User: A tryptophan sits on a strand in the middle of this site on arsenate reductase from Kordiimonas sediminis. We have a 78-residue minibinder to go with it.

Target: MDAEGTAYNYHDFRKDGLDLALVERMLAGVGADTLVNKRGTTWRKLTDEQKAAVETDQVASLLVANDALIKRPVWEKDGVFRTGFAAKDMDALQTWLKS

Starting binder: GEEVVIEEEGGTITVDDDPDALRRLAERAIRAYFPGDIRILMPSPDDPEEERQEIAFFILFLRFIFAERGITVRFRDR

This is the structural model for those sequences.
């Protein structure tokens, strides 16, 4: 699928790409506390040094190397980013998607 | 491509609970209901836990957006 003749609303980091520039845009948009998934197996397997990197300027490199650390999903609308799908956030998400 | 039309027949839509079917329905609903350039970004699943997370996301999202429009979504398992 491509953008030229089909509706395409899904960006698969593993097929379509994930680089520092994209991660830095997402980090600038929502912040590391919001973007980083600390609830899964990938987080638990990180070394203490890697976990500490989240609080440093190395966080983008960590996420590029470990895309499972990025919360599912990330939304982008007109260049603005949000994360998450918890039920408590759905009203705000839909209001934002409608805007 | 095959054209899928979202219909309000009886207020119910049925979709298979597999990632590709859910994704396709979500993409069509986003295009039908929301303005602007919208993307969902995430890694495709590499293992069963990631697959469950993706399915859970789409189920919650689809129920929510269709419920706001008076449409019940049924998810058919295999």
């Amino acid at each position: 699928m491509d953008a030229e003749g089909t509706a395409y609303n899904y960006h698969d980091f593993r097929k379509d790409g994930l680089d520092l520039a994209l991660v830095e845009r997402m980090l600038a948009g929502v912040g590391a506390d919001t973007l980083v998934n600390k609830r899964g197996t990938t987080w638990r397997k990180l070394t203490d040094e890697q976990k500490a990197a989240v609080e440093t300027d190395q966080v983008a490199s960590l996420l590029v190397a470990n895309d499972a650390l990025i919360k599912r999903p990330v939304w982008e609308k007109d260049g603005v980013f949000r994360t998450g799908f918890a039920a408590k956030d759905m009203d705000a998400l839909q209001t934002w998607l409608k805007s | 491509g095959e054209e899928v039309v979202i219909e309000e027949e009886g207020g119910t839509i049925t979709v298979d609970d597999d990632p590709d079917a859910l994704r396709r329905l979500a993409e069509r609903a986003i295009r039908a209901y929301f303005p602007g350039d919208i993307r969902i970004l995430m890694p495709s699943p590499d293992d069963p836990e990631e697959e469950r997370q993706e399915i859970a996301f789409f189920i919650l999202f689809l129920r929510f957006i269709f419920a706001e429009r008076g449409i019940t979504v049924r998810f058919r398992d295999r």

How do they meet?

Model: The binder's second strand pairs with target backbone on either side, while its second helix lies across that tryptophan, Trp75, and the target's Phe85, Met90 and Leu97. All structures and outcomes here are model predictions, and real binding may differ. Each step makes replacements in the binder and is compared with the parent sequence, the best design so far.

User: What do Leu41Ile, Pro45Arg, Phe58Leu and Ile65Val do?

Model: Leu41 rests against the target's Phe13, Leu22 and Val74; the other three have little or no contact. The variant scores level with the parent sequence, which stays. Ile41 keeps Phe13 and Val74 and reaches target Met26, so a similar hydrophobic side chain seems to serve.

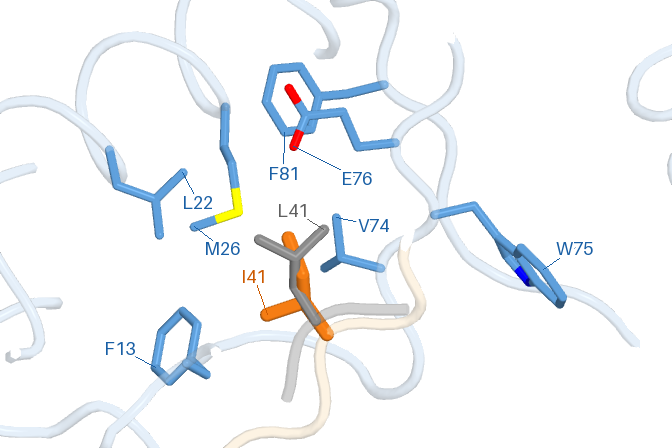
Leu41Ile near target Phe13, Met26 and Val74, with the old side chain gray, the new one orange and target residues blue. Here and below, any dashes link polar atoms that lie close in one sampled model; the text goes by what most predictions agree on, which may be fewer bonds.

User: And Ser44Asn with Arg69Ile?

Model: Ser44 hydrogen-bonds to target Asp12 and Arg14, and Arg69 to target Gln94. This pair is expected to hurt. Asn44 exchanges Asp12 for target Asp67, Ile69 has no partner, and binder Glu50 loses its salt bridge to target Arg72. Those lost polar links may be the cost.

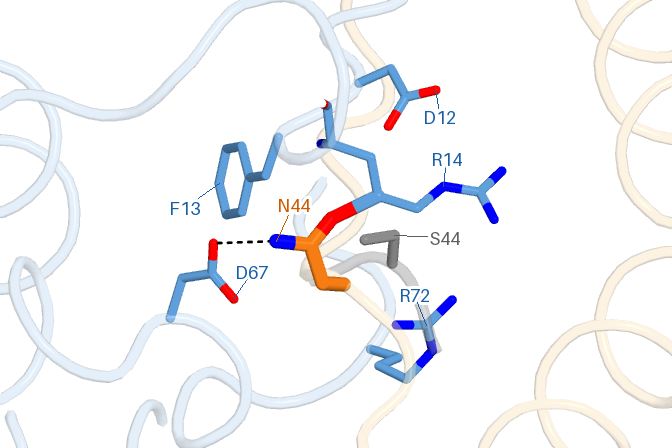
Ser44Asn near target Asp12, Arg14 and Asp67, with the old binder laid onto the new pose.

User: Suppose we take Ser44Pro and Glu50Arg.

Model: Ser44 has those same hydrogen bonds, and Glu50 forms salt bridges with target Arg14 and Arg72. The result scores below the parent sequence. Proline cannot donate a hydrogen bond, and Arg50 puts positive charge beside Arg72, probably turning attraction into repulsion.

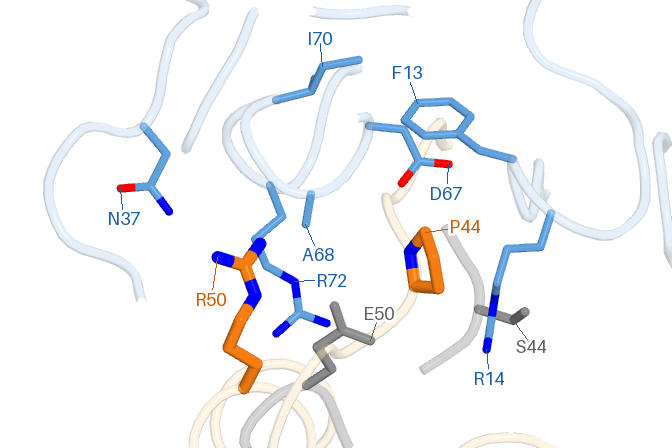
Ser44Pro and Glu50Arg around target Arg14 and Arg72.

User: What about Glu27Ala and Ile30Gly, in the first helix?

Model: Glu27 touches target Asn9, and Ile30 leans on target Trp75. Together these are expected to hurt badly. Both contacts vanish, as does binder Glu54's salt bridge to target Arg72. Glycine may also loosen the helix.

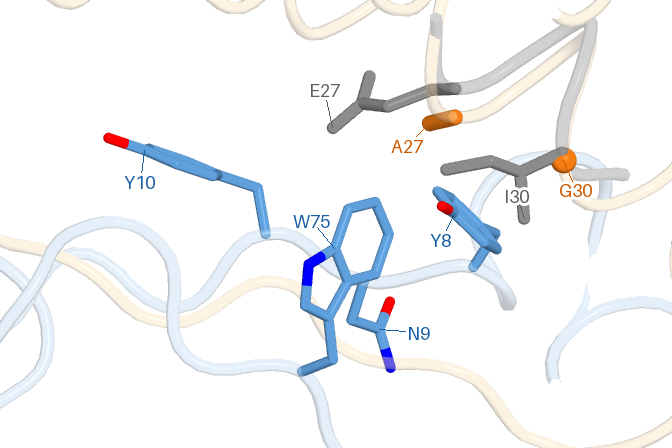
Glu27Ala and Ile30Gly beside target Asn9 and Trp75.

User: Next come Ala29Val, Met42Phe, Phe57Gly and Leu60Arg.

Model: Ala29 is off the interface. On the target, Met42 meets Tyr10, Arg72 and Pro73; Phe57 covers Pro73, Trp75 and Phe85; and Leu60 touches Ala86, Ala87 and Met90. The set scores below the parent sequence. Phe42 keeps only Pro73, losing a backbone bond to target His11, while Gly57 and Arg60 merely graze the surface. Lost hydrophobic packing is a likely cause.

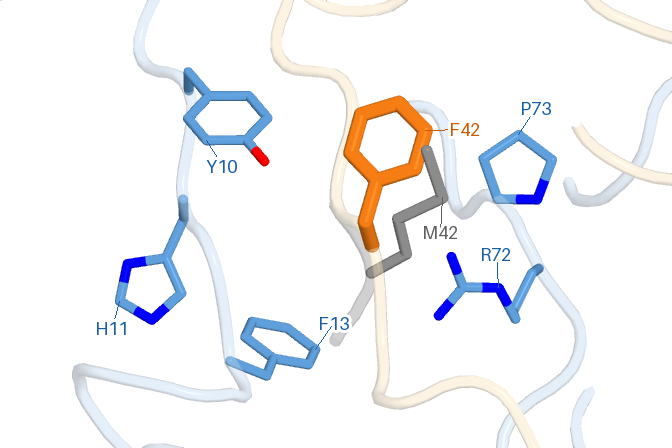
Met42Phe near target Tyr10, His11 and Pro73.

User: How do Phe34Asp, Arg39Thr, Pro43Leu and Phe61Gly fare?

Model: Both phenylalanines touch target Leu97, and Phe61 also meets Trp75. Arg39 has a salt bridge with target Glu76, and Pro43 sits against target Phe13, Arg14 and Arg72. This variant scores far below the parent sequence. Leu43 keeps its neighbors, but the salt bridge and both rings are gone, and the binder shifts, plausibly for lack of hydrophobic anchors.

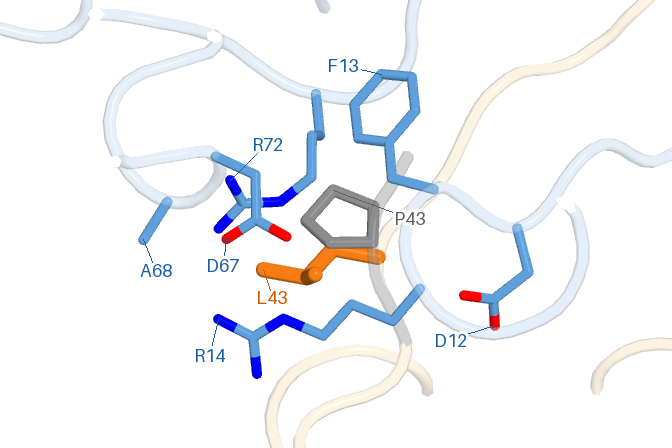
Pro43Leu among target Phe13, Arg14 and Arg72.

User: What happens with Pro43Lys, Phe57Gln, Phe61Tyr and Arg69Asn?

Model: Pro43 lies by the target's arginines, both phenylalanines touch its Trp75, and Arg69 bonds to its Gln94. The combination is expected to hurt greatly. Lys43 brings like charge to Arg14 and Arg72, Gln57 retains only target Phe85, and Asn69 loses contact. Tyr61 still packs, though its hydroxyl may suit the oily surroundings poorly. Any of these could contribute.

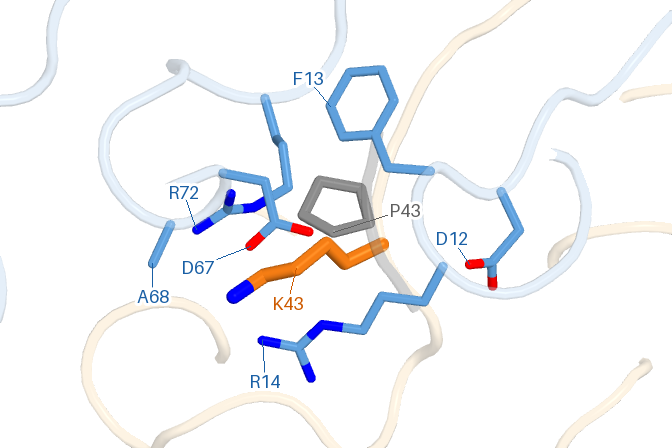
Pro43Lys beside target Arg14, Asp67 and Arg72.

User: And Glu54Asp with Phe64Ser?

Model: Glu54 pairs with target Arg72, while Phe64 lies on target Met90, Asp91 and Gln94. This one scores above the parent sequence and takes its place. Asp54 preserves the salt bridge, and Ser64 hydrogen-bonds to Gln94. A small polar residue may fit this partly polar edge better than a ring, although the two replacements share the credit.

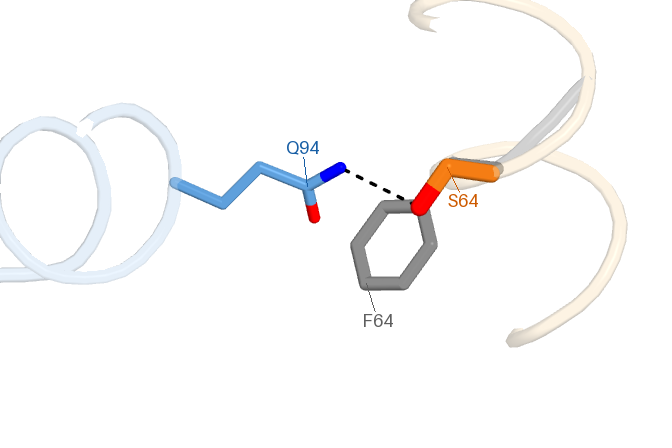
Phe64Ser beside target Gln94, with the old binder laid onto the new pose.

User: From there, what do Glu27Lys and Leu41Thr do?

Model: Glu27 now only brushes target Tyr10, and Leu41 nestles among target His11, Phe13, Met26, Val74 and Phe81. Little change is expected, so neither is kept. Lys27 has no steady contact. Thr41 packs only against Met26 but keeps its backbone pairing with Val74, which may matter more than filling the pocket.

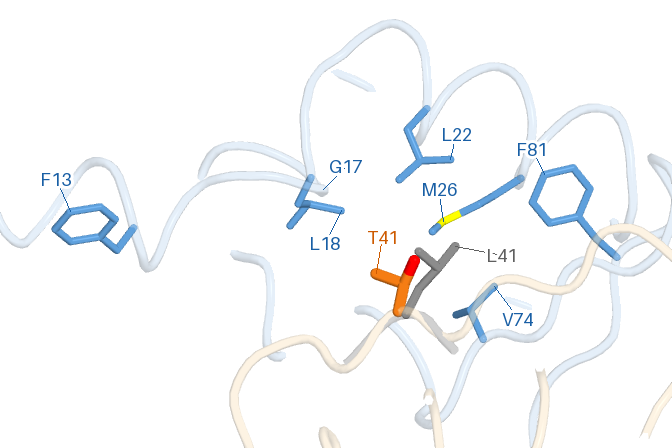
Leu41Thr near target Phe13, Met26 and Val74.

User: How about Asp20Asn and Arg24Gln?

Model: Asp20 is close to the like-charged target Asp12, and Arg24 has no partner. The pair scores about even with the parent sequence, which remains. Asn20 removes that repulsion and hydrogen-bonds to target Arg14, apparently too peripheral a gain to register.

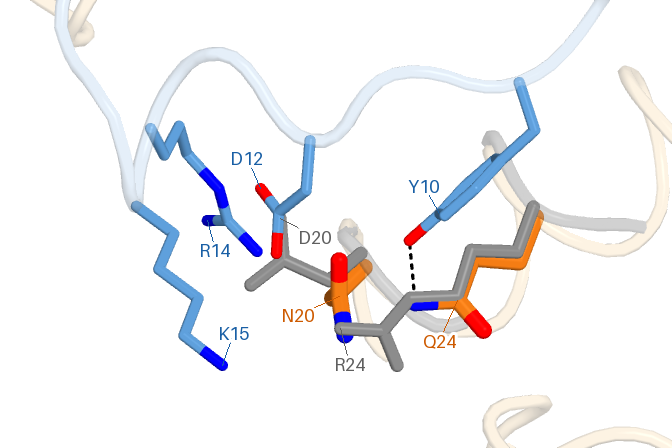
Asp20Asn and Arg24Gln, shown with target Asp12 and Arg14.

User: Consider Arg31His, Ile38Val, Pro43Gln and Leu60Val.

Model: On the target, Arg31 touches Tyr8 and Asn9, Ile38 meets Lys77 and Leu97, Pro43 lies by Phe13 and Arg72, and Leu60 skims Ala87 and Met90. These are expected to make little difference and are left behind. His31 makes less contact, both valines preserve hydrophobic packing, and Gln43 bonds to the backbone of target Asp67 and Ile70. Binder Ser44 loses its bonds to Asp67, so gains and losses may cancel.

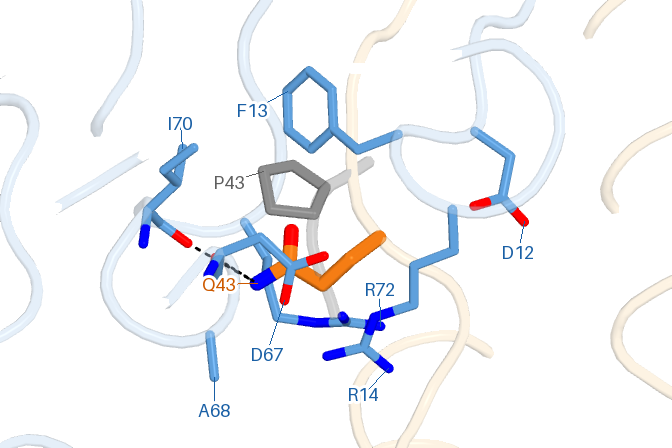
Pro43Gln among target Asp67, Ile70 and Arg72.

User: What follows from Arg31Met and Phe57Met?

Model: Arg31 rests on target Tyr8 and Asn9, while Phe57 spans target Pro73, Trp75, Phe85, Ala86 and Met90. The design scores far below the parent sequence. Met31 loses contact and Met57 holds only Phe85. Since position 31 tolerates a weakened contact with histidine, suspicion falls on position 57, where a flexible chain may be a poor substitute for a broad ring.

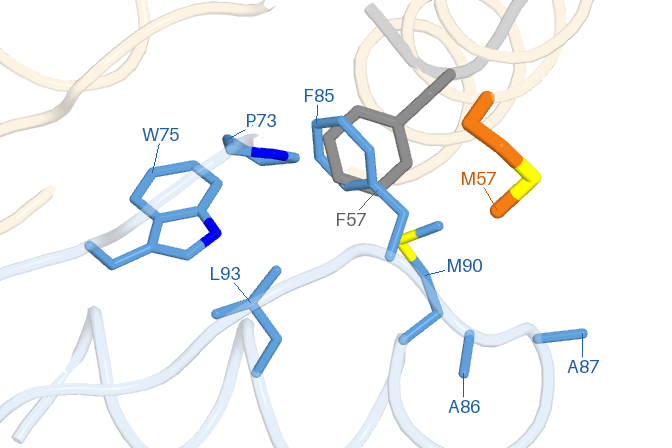
Phe57Met near target Pro73, Trp75 and Phe85.

User: Now take Asp46Gly, Asp47Ser, Phe58Ala and Ile65Val.

Model: Asp46 hydrogen-bonds to the target's Thr41 and Thr42; the others have faint contact at most. The set is expected to help and becomes the parent sequence. Val65 packs against target Gln94 and binder Arg31 gains a hydrogen bond to target Asn9, but Gly46 gives up its bonds, and Ser47 and Ala58 contribute little contact. The contacts don't clearly explain the gain.

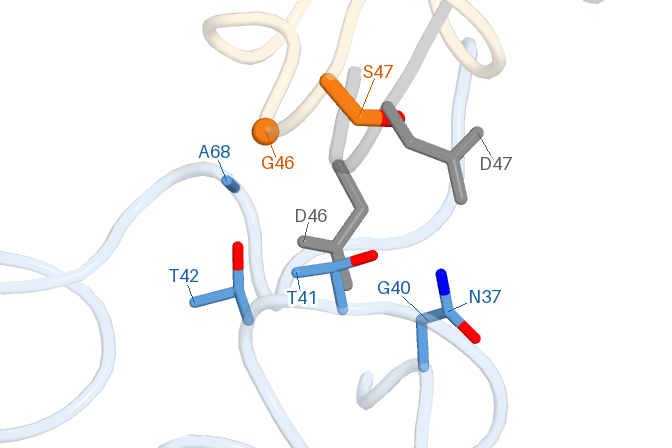
Asp46Gly and Asp47Ser beside target Thr41 and Thr42.

User: And Phe34Arg, Ile40Leu, Phe61Gln and Glu68Pro?

Model: Phe34 touches target Leu97 and Lys98, Ile40 pairs with target Asn9 and His11, Phe61 covers target Trp75, Met90, Leu93 and Leu97, and Glu68 has a salt bridge to Lys98. These are expected to hurt severely. Leu40 keeps the pairing, but Arg34 and Pro68 lose contact, Gln61 leaves its patch, and the binder moves. Losing both rings again looks costly, and proline may disrupt the helix.

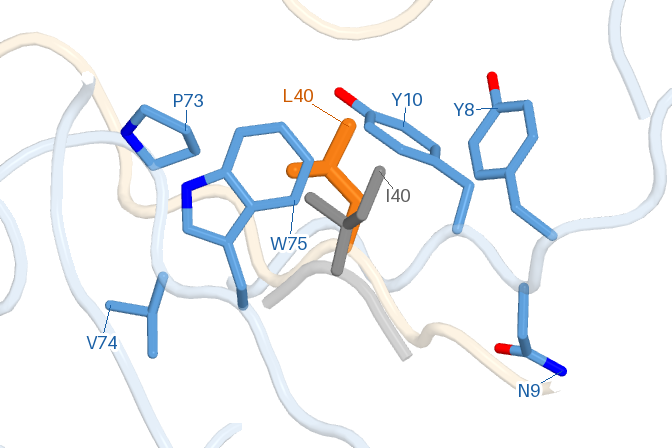
Ile40Leu beside target Tyr8, Tyr10 and Trp75.

User: What of Arg39Val, Ile40Asn, Leu60Ile and Val65Thr?

Model: Arg39 engages target His11 and Glu76, Ile40 rests on target Tyr10, Pro73 and Trp75, Leu60 touches target Ala87, and Val65 meets target Gln94. The variant scores below the parent sequence. Ile60 still packs and Thr65 bonds to Gln94. Backbone pairing survives, so the likelier costs are the salt bridge missing from Val39 and polar Asn40 abandoning Pro73 and Trp75.

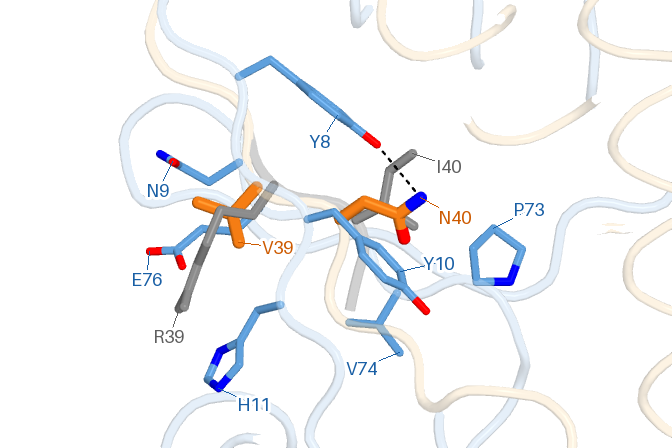
Arg39Val and Ile40Asn near target Tyr10, His11 and Glu76.

User: How do Arg23Phe, Glu27Ile, Pro35Arg and Pro43Phe compare?

Model: Arg23 and Glu27 touch target Tyr10, Pro35 touches target Lys98, and Pro43 meets target Phe13, Ile70 and Arg72. They are expected to hurt. Ile27 keeps its contacts and Phe43 gains some, but Phe23 leaves Tyr10 and Arg35 leaves Lys98. Removing two prolines may also make the loops floppier.

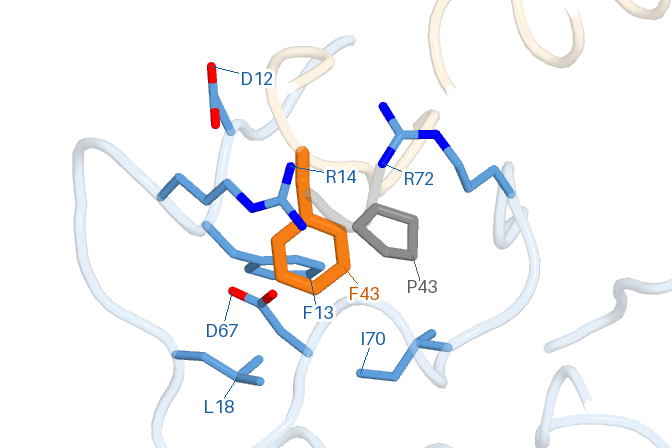
Pro43Phe among target Phe13, Arg14 and Leu18.

User: Suppose we make Ile30Val, Arg39Lys, Leu41Gln and Val65Glu.

Model: Ile30 grazes target Asn9 and Trp75, Arg39 engages target His11 and Glu76, Leu41 occupies the pocket by target Phe13, and Val65 touches target Gln94. This scores far below the parent sequence. Val30 touches Asn9, Gln41 bonds to His11 and Glu76, and Glu65 pairs with target Lys98. Yet Lys39 keeps only backbone bonds. Losing arginine's reach, or burying a long polar glutamine, may outweigh the new links.

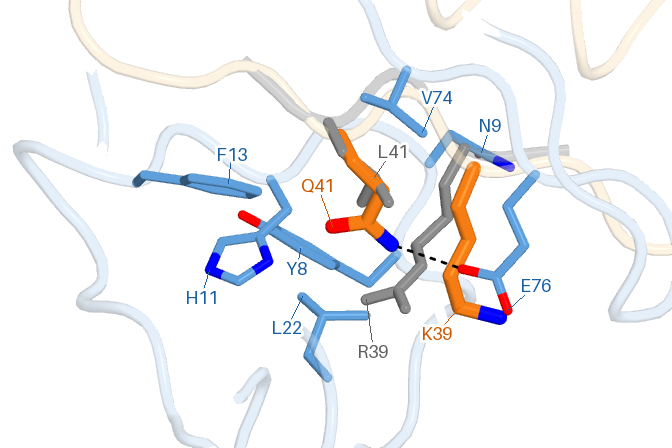
Arg39Lys and Leu41Gln around target His11, Phe13 and Glu76.

User: And Leu41Thr with Ser44Glu?

Model: Leu41 sits in that same pocket, and Ser44 bonds to target Asp67 and Arg72. No real change is expected, and the parent sequence stands. Thr41 again touches target Met26 and keeps its backbone pairing, while Glu44 lies against target Arg14. The opposite charge there may compensate for serine's lost bonds.

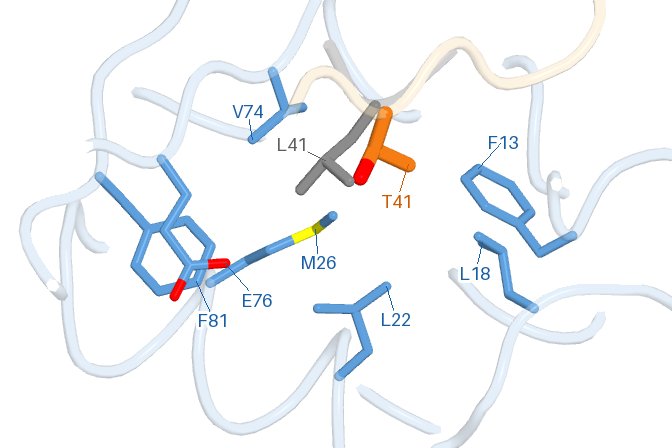
Leu41Thr near target Phe13, Met26 and Val74.

User: What about Asp37Glu and Phe57Gln?

Model: Asp37 pairs through its backbone with target Asp78, and Phe57 covers target Pro73, Phe85 and Met90. The pair scores below the parent sequence. Glu37 preserves the pairing, whereas Gln57 keeps only Phe85, pointing again to the missing ring.

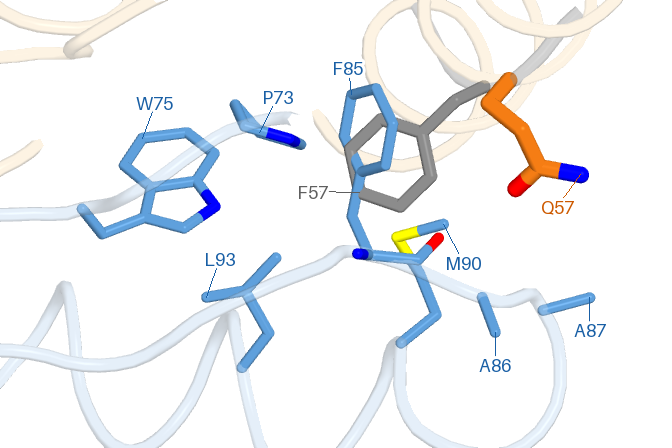
Phe57Gln near target Pro73, Phe85 and Met90.

User: Which design comes out best overall?

Model: The one carrying Asp46Gly, Asp47Ser, Glu54Asp, Phe58Ala, Phe64Ser and Ile65Val. It scores far above the start, with a confidently predicted interface.

Final binder: GEEVVIEEEGGTITVDDDPDALRRLAERAIRAYFPGDIRILMPSPGSPEEERQDIAFAILFLRSVFAERGITVRFRDR

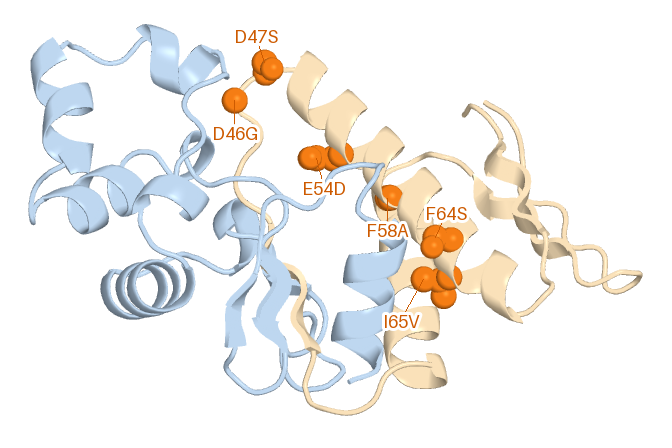
The final complex, with the target pale blue, the binder pale orange and side chains that differ from the start as orange spheres.

User: So what does this target want from a binder?

Model: The predictions favor a binder strand at positions 37 to 42 that pairs with target Asn9, His11, Val74, Glu76 and Asp78. It carries arginine at 39 for target Glu76 and hydrophobic residues at 38, 40 and 42. Position 41 accepts leucine, isoleucine or threonine, and 43 accepts proline or glutamine.

They also favor phenylalanines at binder positions 34, 57 and 61, covering the target's hydrophobic surface from Pro73 and Trp75 to Met90 and Leu97. Around that core, acidic residues at 50 and 54 complement target Arg72, and small residues at 64 and 65 suit target Gln94.

Because replacements come in groups, individual roles remain inferences. Still, the predictions argue against removing those rings, putting glycine at binder position 30 or placing positive charge beside target Arg14 and Arg72. Extra hydrogen bonds at the edges are not expected to make up for a weakened core.